The target is the CRISPR type III-B/RAMP module-associated protein Cmr5, from Chloroflexota.

Target sequence: MSTRQTQEQERAAQAWKDVRDDVKGKKEFASEYKALAASAPADIQTNGLGQTLAFWLSKGKGEHKTLYRHLSTWVVQKMGQGDDLLRWITQTDSTRYRQATVESLAFLGWLKRFAQAEL

Starting nanobody (VHH), numbered sequentially along the chain: QVQLVESGGGLVQAGDSLRLACAASGILSDLFLVGWFRQAPGKEREYIARINRDGSYTYYADSVKGRYTISRDNAKNTAYLQMNSLKPEDTANYYCAAAKYFIFIDEIDGYDYWGQGTQVTVSS

Folding the sequences together gives this model.
């Protein structure tokens, strides 16, 4: 049974692994990922989770796909629902949509911090 | 790097069952998805099943749904495909694949590691 501190530790551990394993050392790609991760929380709060995710997929660039993969994999696994974040939230109720948004922002906070620290 | 090796293929009769295994050389729990694909002669590779890290989500193609069961044992670094009620149409080379992350419905492009395949032949 997880506490709030345990959940933050899990978020941090995975976010650190994502940045180090997939992004660090990849020159211009790392800079692009860092910039995207920095803007992502505000984009979600301004435009909503669904519109932000759809925008990332519409861009089709490596950094957008990579950030999407990091976020989608974490959130759907954490919430135990579906196989893809955007697909799942378009079919779910408003309560679970809000929970997915809260979890997304919490995880992105760690991705942003590690991107700033490591990239 | 992770190597995947399939086993358990062979020649069976229609109606038989067969269990494929996919052994990973690395830590399977580091990989979010394990998937199974098959390719029949002259056909495109078909995405037939996938399972997420803790087994809480599975997917099956309509062609195998109800007959196949995917599972994974992260402690043994192995994933399985139980195939029941086999038909001659199930004859194919079967591949396991694994991905660190799930992306899009572009299923094959999202998989980072691939096995070499194991042949399953179902005679009438």
């Amino acid at each position: 049974m997880s506490t709030r501190q345990t959940q933050e530790q899990e978020r941090a551990a995975q976010a650190w692994k994502d940045v180090r394993d997939d992004v660090k050392g990849k020159k211009e790609f790392a800079s692009e990922y860092k910039a995207l991760a920095a803007s992502a929380p505000a984009d979600i709060q301004t435009n909503g989770l669904g519109q932000t995710l759809a925008f990332w997929l519409s861009k089709g660039k490596g950094e957008h796909k990579t950030l999407y993969r990091h976020l989608s994999t974490w959130v759907v696994q954490k919430m135990g629902q579906g196989d893809d974040l955007l697909r799942w939230i378009t079919q779910t109720d408003s309560t679970r949509y809000r929970q997915a948004t809260v979890e997304s922002l919490a995880f992105l906070g760690w991705l942003k911090r590690f991107a700033q620290a490591e990239l | 790097q992770v190597q995947l090796v399939e086993s358990g293929g062979g020649l069976v009769q229609a109606g038989d069952s067969l269990r494929l295994a996919c052994a990973a050389s690395g830590i399977l729990s580091d990989l979010f998805l394990v998937g199974w694909f098959r390719q029949a002669p002259g056909k495109e590779r078909e995405y037939i099943a996938r399972i997420n890290r803790d087994g809480s989500y599975t997917y099956y193609a309509d062609s195998v749904k109800g007959r196949y069961t995917i599972s994974r044992d992260n402690a043994k670094n192995t994933a399985y495909l139980q195939m029941n009620s086999l038909k001659p149409e199930d004859t194919a080379n079967y591949y396991c694949a694994a991905a660190k992350y799930f992306i899009f419905i572009d299923e094959i492009d999202g998989y980072d590691y691939w096995g070499q395949g194991t042949q399953v032949t179902v005679s009438s």

All structures and binding effects described here were computed rather than measured.

## Mutant 1: Phe102→Asn

The Phe102→Asn mutant was predicted to bind better than the starting nanobody and became the parent sequence. In CDR3, Phe102 had rested against the target's Asp83 and Asp84, with a backbone hydrogen bond to Thr73. Asparagine kept that bond, settled against target Ser72 and Thr73, and added hydrogen bonds to Ser72 and the backbone of Asp83. A small amide probably suited this polar spot better than a phenyl ring. Elsewhere, binder Asp109 gained a salt bridge to target Lys65, although binder Tyr101 lost its hydrogen bond to target Asp22.

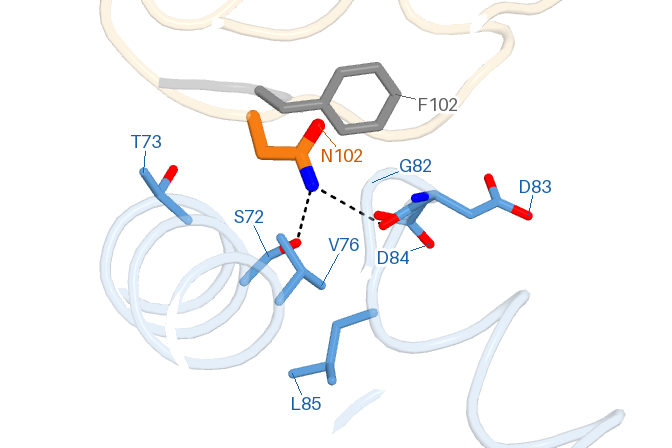
Phe102→Asn, with the old side chain gray, the new one orange, and target residues including Ser72, Thr73 and Asp83 blue. Only one of the repeated predictions is pictured each time, with dashes for its possible hydrogen bonds; the text follows the consensus of the predictions, so the two can differ.

## Mutant 2: Tyr101→His/Asn102→Gly/Ile103→Glu

With Tyr101→His/Asn102→Gly/Ile103→Glu, the modelled complex weakened greatly. In the parent sequence, these CDR3 residues had covered the target from Asp18 and Asp22 across Arg69 and Thr73 to Asp83. The mutant could not be placed reliably on the target, so its contacts were unknown and no single substitution could be blamed.

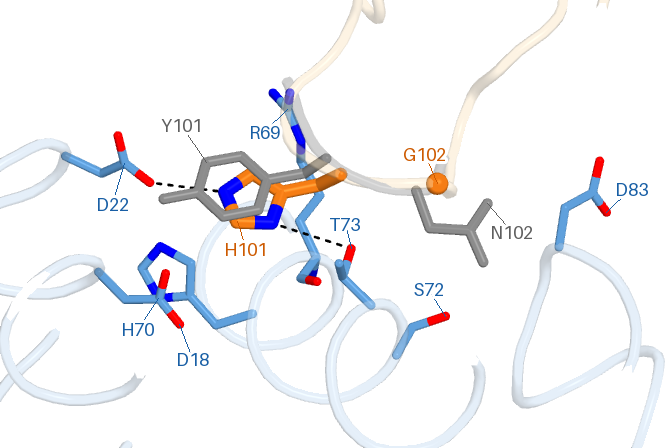
Tyr101→His/Asn102→Gly, near target Asp18, Asp22, Arg69, Ser72 and Thr73.

## Mutant 3: Ile103→Tyr

Predicted affinity declined with Ile103→Tyr. Isoleucine had leaned on the target's Arg69, and tyrosine reached Lys65 as well. However, binder Asp109 lost its salt bridge to that lysine, and binder Arg50 came near the like-charged target Arg87. Those costs may have outweighed both the wider contact and a new salt bridge from binder Asp30 to target Lys17.

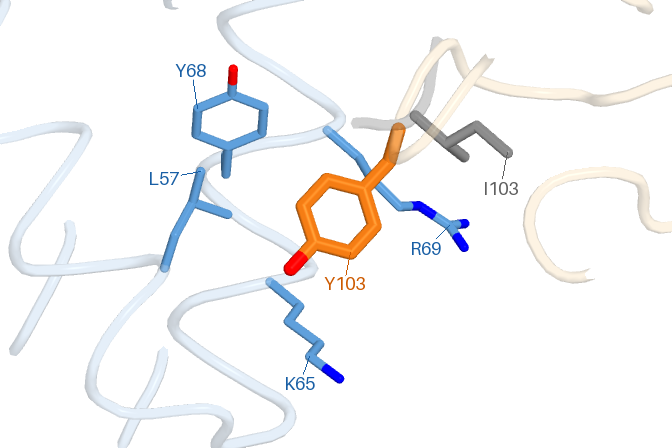
Ile103→Tyr, with target Leu57, Lys65, Tyr68 and Arg69.

## Mutant 4: Tyr101→Gly

The consequence of Tyr101→Gly was much weaker predicted binding. The tyrosine had hydrogen-bonded to the target's Asp18 and also lain against Asp22, Arg69, His70 and Thr73. Glycine has no side chain to span those helical residues, and no dependable binding mode emerged, suggesting that the phenol ring was an anchor.

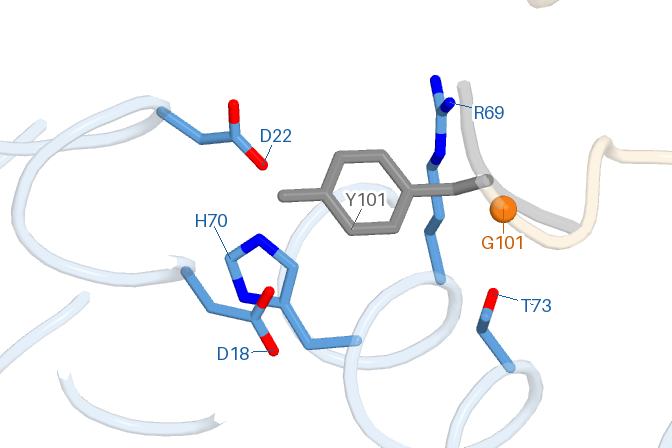
Tyr101→Gly, among target Asp18, Asp22, Arg69, His70 and Thr73.

## Mutant 5: Phe32→Arg

In the predictions, Phe32→Arg looked like a far worse binder than the parent sequence. This CDR1 phenylalanine had sat against the target's Thr73, whereas with arginine the nanobody's placement became uncertain. A long, charged side chain was plausibly a poor replacement for nonpolar cover over the threonine.

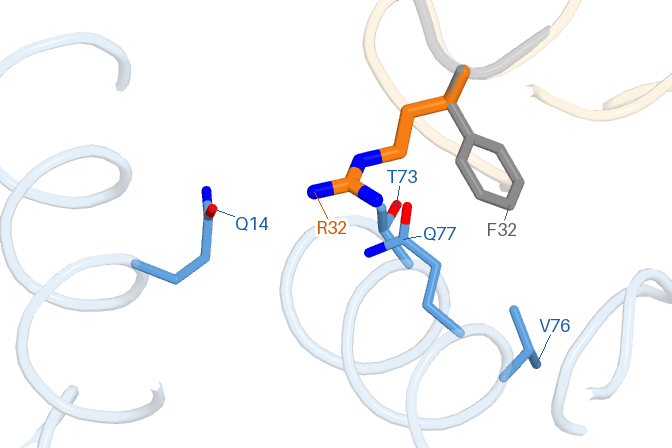
Phe32→Arg laid onto the parent's pose, near target Thr73, Val76 and Gln77.

## Mutant 6: Phe104→Pro

Owing to Phe104→Pro, the modelled complex strengthened, and the substitution was carried forward. The CDR3 phenylalanine had contacted the target's Leu57, Asp84 and Arg87, while proline lay against target Tyr68 instead. Proline fits well against aromatic rings and restricts the backbone, so either the new contact or a stiffer loop could have helped.

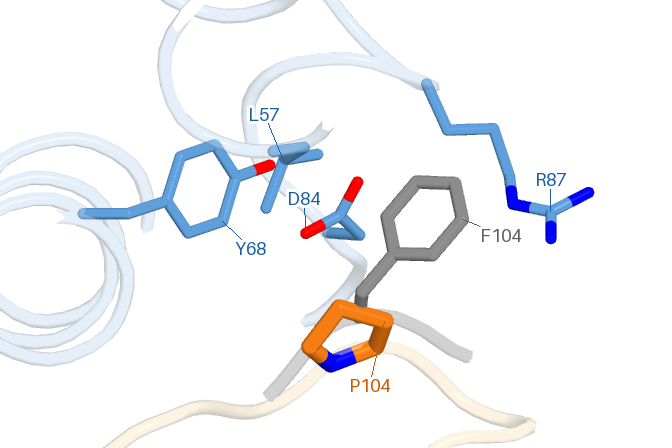
Phe104→Pro, with target Leu57, Tyr68, Asp84 and Arg87.

## Mutant 7: Asn52→Asp

Computed affinity fell steeply with Asn52→Asp. Asn52, in CDR2, had made no consistent contact with the target, and the mutant had no trustworthy docked position, so the contacts did not explain the loss. An added negative charge near the target's acidic loop, or a disturbed CDR2 conformation, were only possibilities.

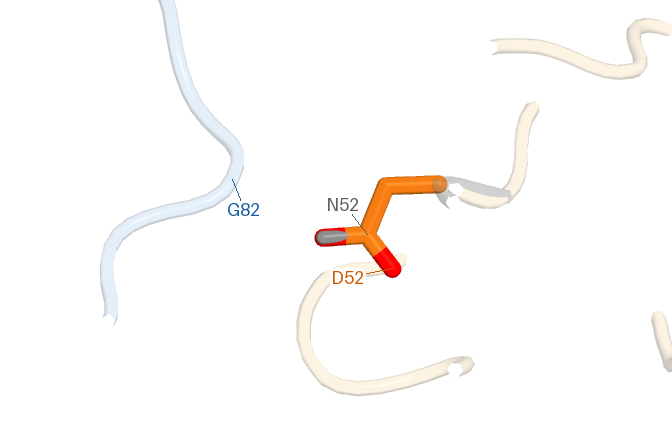
Asn52→Asp laid onto the parent's pose, with target Gly82.

## Mutant 8: Arg50→Lys/Asn102→Tyr/Ile105→Leu

Arg50→Lys/Asn102→Tyr/Ile105→Leu resulted in far weaker predicted binding. Tyr102 behaved like the original phenylalanine, resting on the target's Asp83 and Asp84 without asparagine's hydrogen bonds to Ser72 and Asp83. Lys50 only grazed target Asp83, as arginine had, and Leu105 lost isoleucine's similarly faint contact. The salt bridge from binder Asp109 to target Lys65 also disappeared. Position 102 was the likeliest cause, though this mutant did not isolate it.

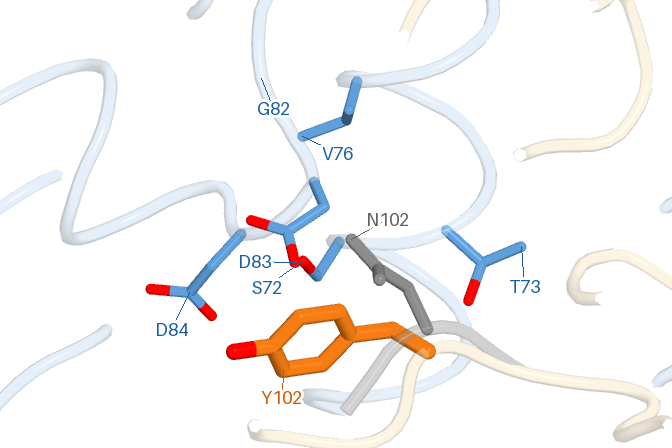
Asn102→Tyr, with target Ser72, Thr73, Asp83 and Asp84.

## Mutant 9: Tyr57→Gln

The Tyr57→Gln mutant was predicted to be a worse binder than the parent sequence. The CDR2 tyrosine had lain along the target's loop at Gln81, Gly82 and Asp83. Glutamine instead hydrogen-bonded to the backbone of target Gly80 and Gly82. Despite further polar contacts gained elsewhere, binder Ile103 lost its contact with target Arg69, and binder Glu107 its salt bridge there. The new bonds apparently did not repay these losses and that of the flat ring.

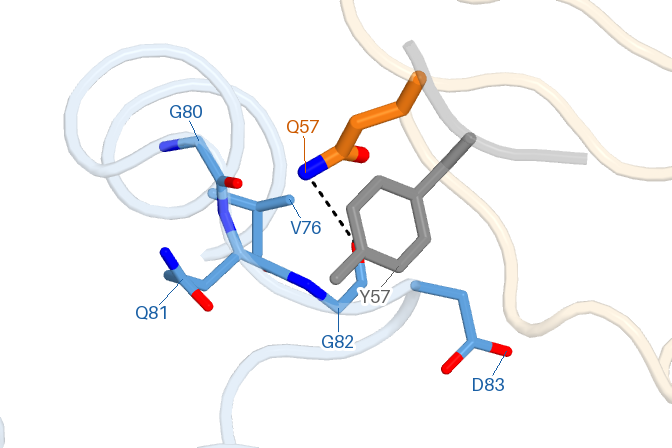
Tyr57→Gln, beside target Gly80, Gln81, Gly82 and Asp83.

## Mutant 10: Tyr57→Arg

With Tyr57→Arg, the modelled complex weakened. Of the tyrosine's contacts with the target loop, arginine kept only Gly82, and it formed no salt bridge with the neighbouring Asp83. Binder Asp109 also lost its pairing with target Lys65. This patch seemed to reward a broad ring more than a complementary charge.

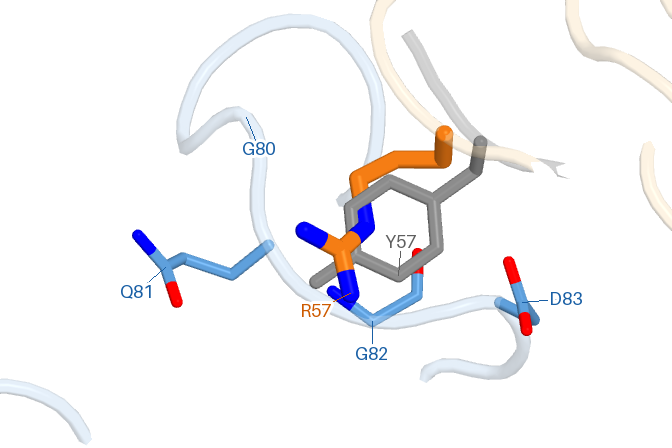
Tyr57→Arg, with the target loop from Gly80 to Asp83.

## Mutant 11: Tyr57→Trp/Ile103→Met/Asp109→Thr

Predicted affinity improved with Tyr57→Trp/Ile103→Met/Asp109→Thr, and all three substitutions entered the parent sequence. Tryptophan kept an aromatic face on the target's Gly82 and Asp83. Met103 only brushed target Arg69 and Asp84, where isoleucine had pressed on Arg69. Thr109 exchanged the salt bridge with target Lys65 for a hydrogen bond to Arg69, and binder Pro104 gained contact with target Leu57. The larger ring or the rearranged CDR3 contacts could have helped, but their shares could not be separated.

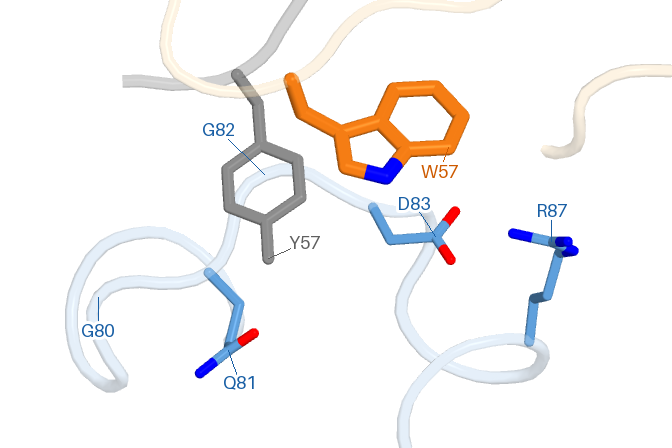
Tyr57→Trp, with target Gln81, Gly82, Asp83 and Arg87.

## Mutant 12: Tyr101→Arg

The consequence of Tyr101→Arg was greatly weakened binding in the predictions. Arginine might have paired with the target's Asp18 and Asp22, but no reliable complex emerged. The tyrosine had also touched target Arg69, His70 and Thr73, so this site of mixed charge probably suited a neutral ring with a hydroxyl better than a cation.

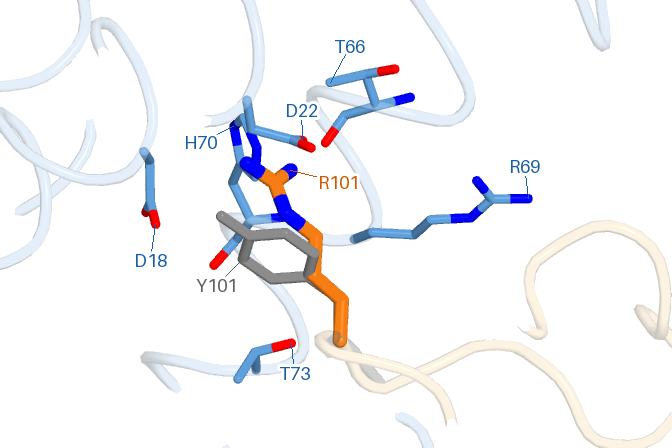
Tyr101→Arg laid onto the parent's pose, among target Asp18, Asp22, Arg69 and His70.

## Mutant 13: Ser56→Met/Asn102→Gln/Met103→Asn

The Ser56→Met/Asn102→Gln/Met103→Asn mutant was computed to bind far worse than the parent sequence. Binder Ser56 and Met103 had made only glancing contacts, while Asn102 had hydrogen-bonded to the target's Ser72, Thr73 and Asp83. Glutamine's extra methylene may have put the amide out of register, but with three changes and no credible placement, that remained a guess.

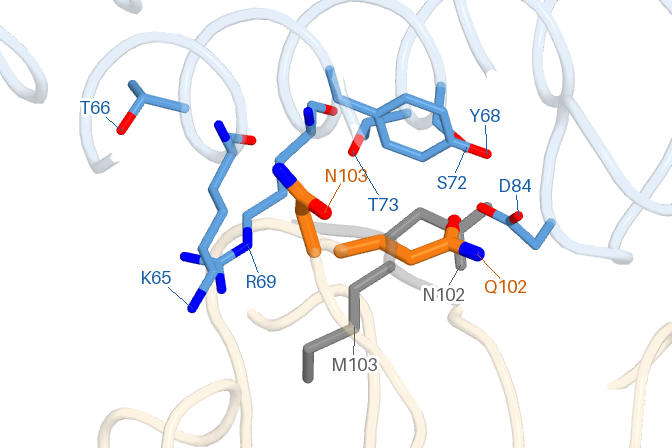
Asn102→Gln/Met103→Asn laid onto the parent's pose, near target Arg69, Ser72, Thr73 and Asp84.

## Mutant 14: Asn102→Phe

Owing to Asn102→Phe, which restored the starting residue, the modelled complex weakened sharply. The phenylalanine touched the target's Tyr68, Ser72, Asp83 and Asp84 and kept the backbone bond to Thr73, but the hydrogen bonds to Ser72 and Asp83 were gone. Binder Glu107 also lost its salt bridge to target Arg69. As a lone substitution, this supported the view that well-placed polar bonds mattered more here than bulk.

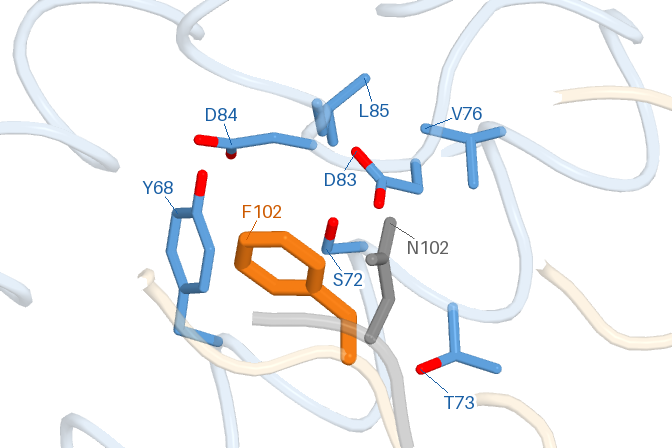
Asn102→Phe, with target Tyr68, Ser72, Thr73, Asp83 and Asp84.

## Mutant 15: Pro104→Tyr

Expected affinity dropped far below that of the parent sequence with Pro104→Tyr. Tyrosine retained proline's contacts with the target's Leu57 and Asp84 but not Tyr68. Binder Glu107 and Thr109 both lost their bonds to target Arg69, while binder Arg50 gained a salt bridge to target Asp83 at the price of approaching Arg87. Since proline had also outdone phenylalanine, it probably held CDR3 in a shape that bulky aromatics did not support.

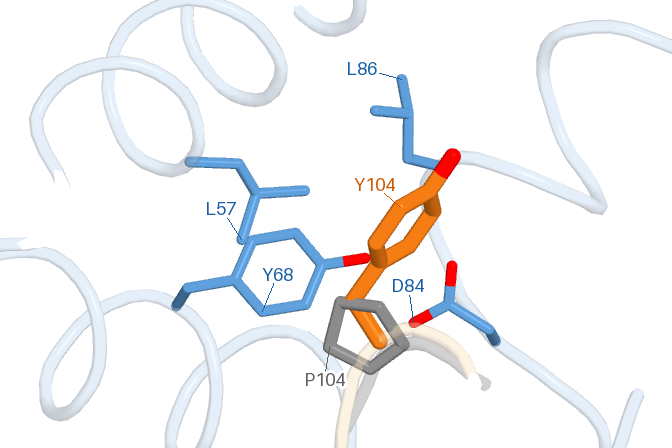
Pro104→Tyr, with target Leu57, Tyr68 and Asp84.

## Mutant 16: Trp57→Met

Trp57→Met led to much weaker predicted binding. Methionine touched the same target residues as tryptophan, Gly82 and Asp83, so the contacts alone did not account for the drop. Together with the glutamine and arginine results, it suggested that a rigid aromatic face covered the exposed backbone around the glycine better than a flexible chain could.

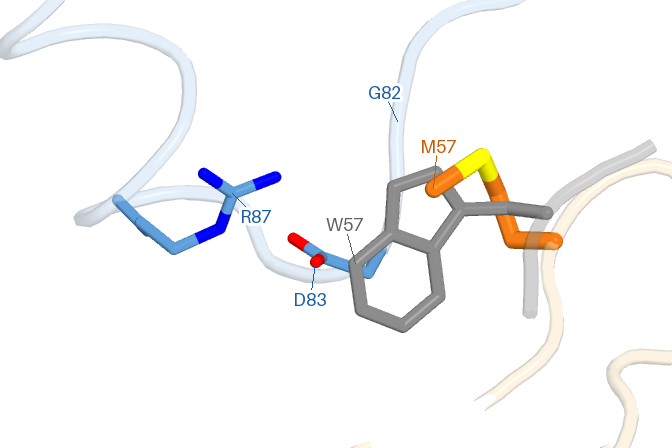
Trp57→Met, beside target Gly82, Asp83 and Arg87.

## Mutant 17: Arg53→Asn

In the predictions, Arg53→Asn looked like neither a better nor a worse binder, and the parent sequence kept its arginine. Both residues hydrogen-bonded from CDR2 to the target's Gln77. With a neutral amide as the partner, arginine's length and charge were apparently dispensable.

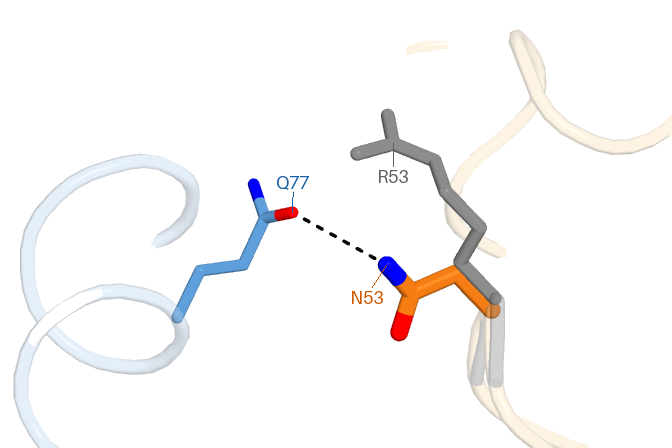
Arg53→Asn, with target Gln77.

## Mutant 18: Phe32→Ile/Asn102→Gly/Gly110→Trp

With Phe32→Ile/Asn102→Gly/Gly110→Trp, the modelled complex became far weaker. Ile32 still touched the target's Thr73, and Trp110 lay against target Lys65 and Arg69, where glycine had scarcely reached Arg69. Gly102, however, retained only its backbone bond to target Thr73, and binder Arg53 lost its hydrogen bond to target Gln77. Losing the asparagine was a plausible cause, although the other substitutions may have contributed.

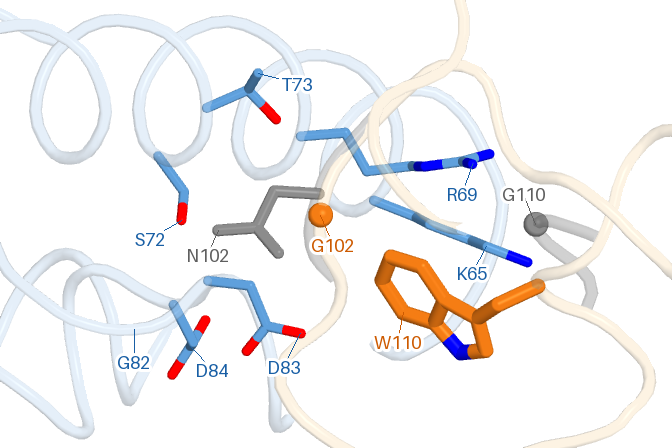
Asn102→Gly/Gly110→Trp, with target Lys65, Arg69, Ser72, Thr73 and Asp83.

## The final design

The best design was mutant 11, which carried Tyr57→Trp/Phe102→Asn/Ile103→Met/Phe104→Pro/Asp109→Thr relative to the starting nanobody. It was predicted to bind far better than the start, and its interface was modelled with confidence.

Final sequence: QVQLVESGGGLVQAGDSLRLACAASGILSDLFLVGWFRQAPGKEREYIARINRDGSWTYYADSVKGRYTISRDNAKNTAYLQMNSLKPEDTANYYCAAAKYNMPIDEITGYDYWGQGTQVTVSS

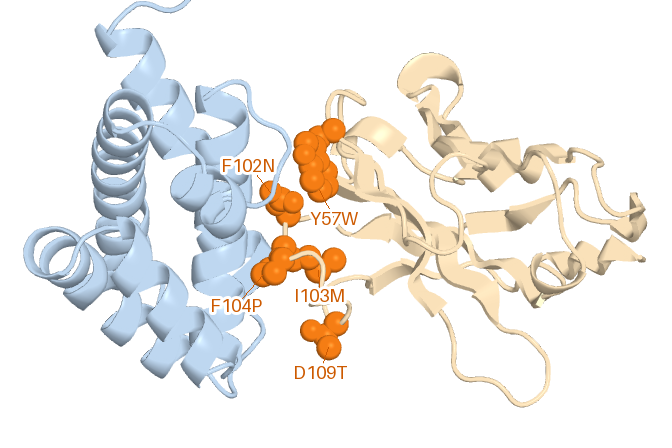
The whole final complex, with the target pale blue, the binder pale orange, and side chains that differ from the start as orange spheres.

## What this target wants from a binder

The predictions favored an interface centred on the binder's CDR3. They preferred tyrosine at 101, spanning the target's helical surface and bonding to Asp18, and asparagine at 102, whose short amide linked target Ser72 to the Asp83 backbone. At 104 they preferred a compact proline against target Leu57, Tyr68 and Asp84.

Around that core, they favored an aromatic ring at binder position 57, over target Gly82 and Asp83, and phenylalanine rather than arginine at 32, against target Thr73. Either arginine or asparagine at 53 served to bond with target Gln77. Binder Glu107 formed salt bridges with target Lys65 and Arg69, and binder Thr109 hydrogen-bonded to the latter, though neither position was tested alone.

The predictions disfavored glycine or arginine at binder position 101, bulky aromatics at 102 and 104, tyrosine at 103, flexible chains at 57, and aspartate at 52. Arginine at 57 or 101 fared poorly despite nearby target aspartates, so the models appeared to favor matching shape and well-placed hydrogen bonds over simply adding opposite charge.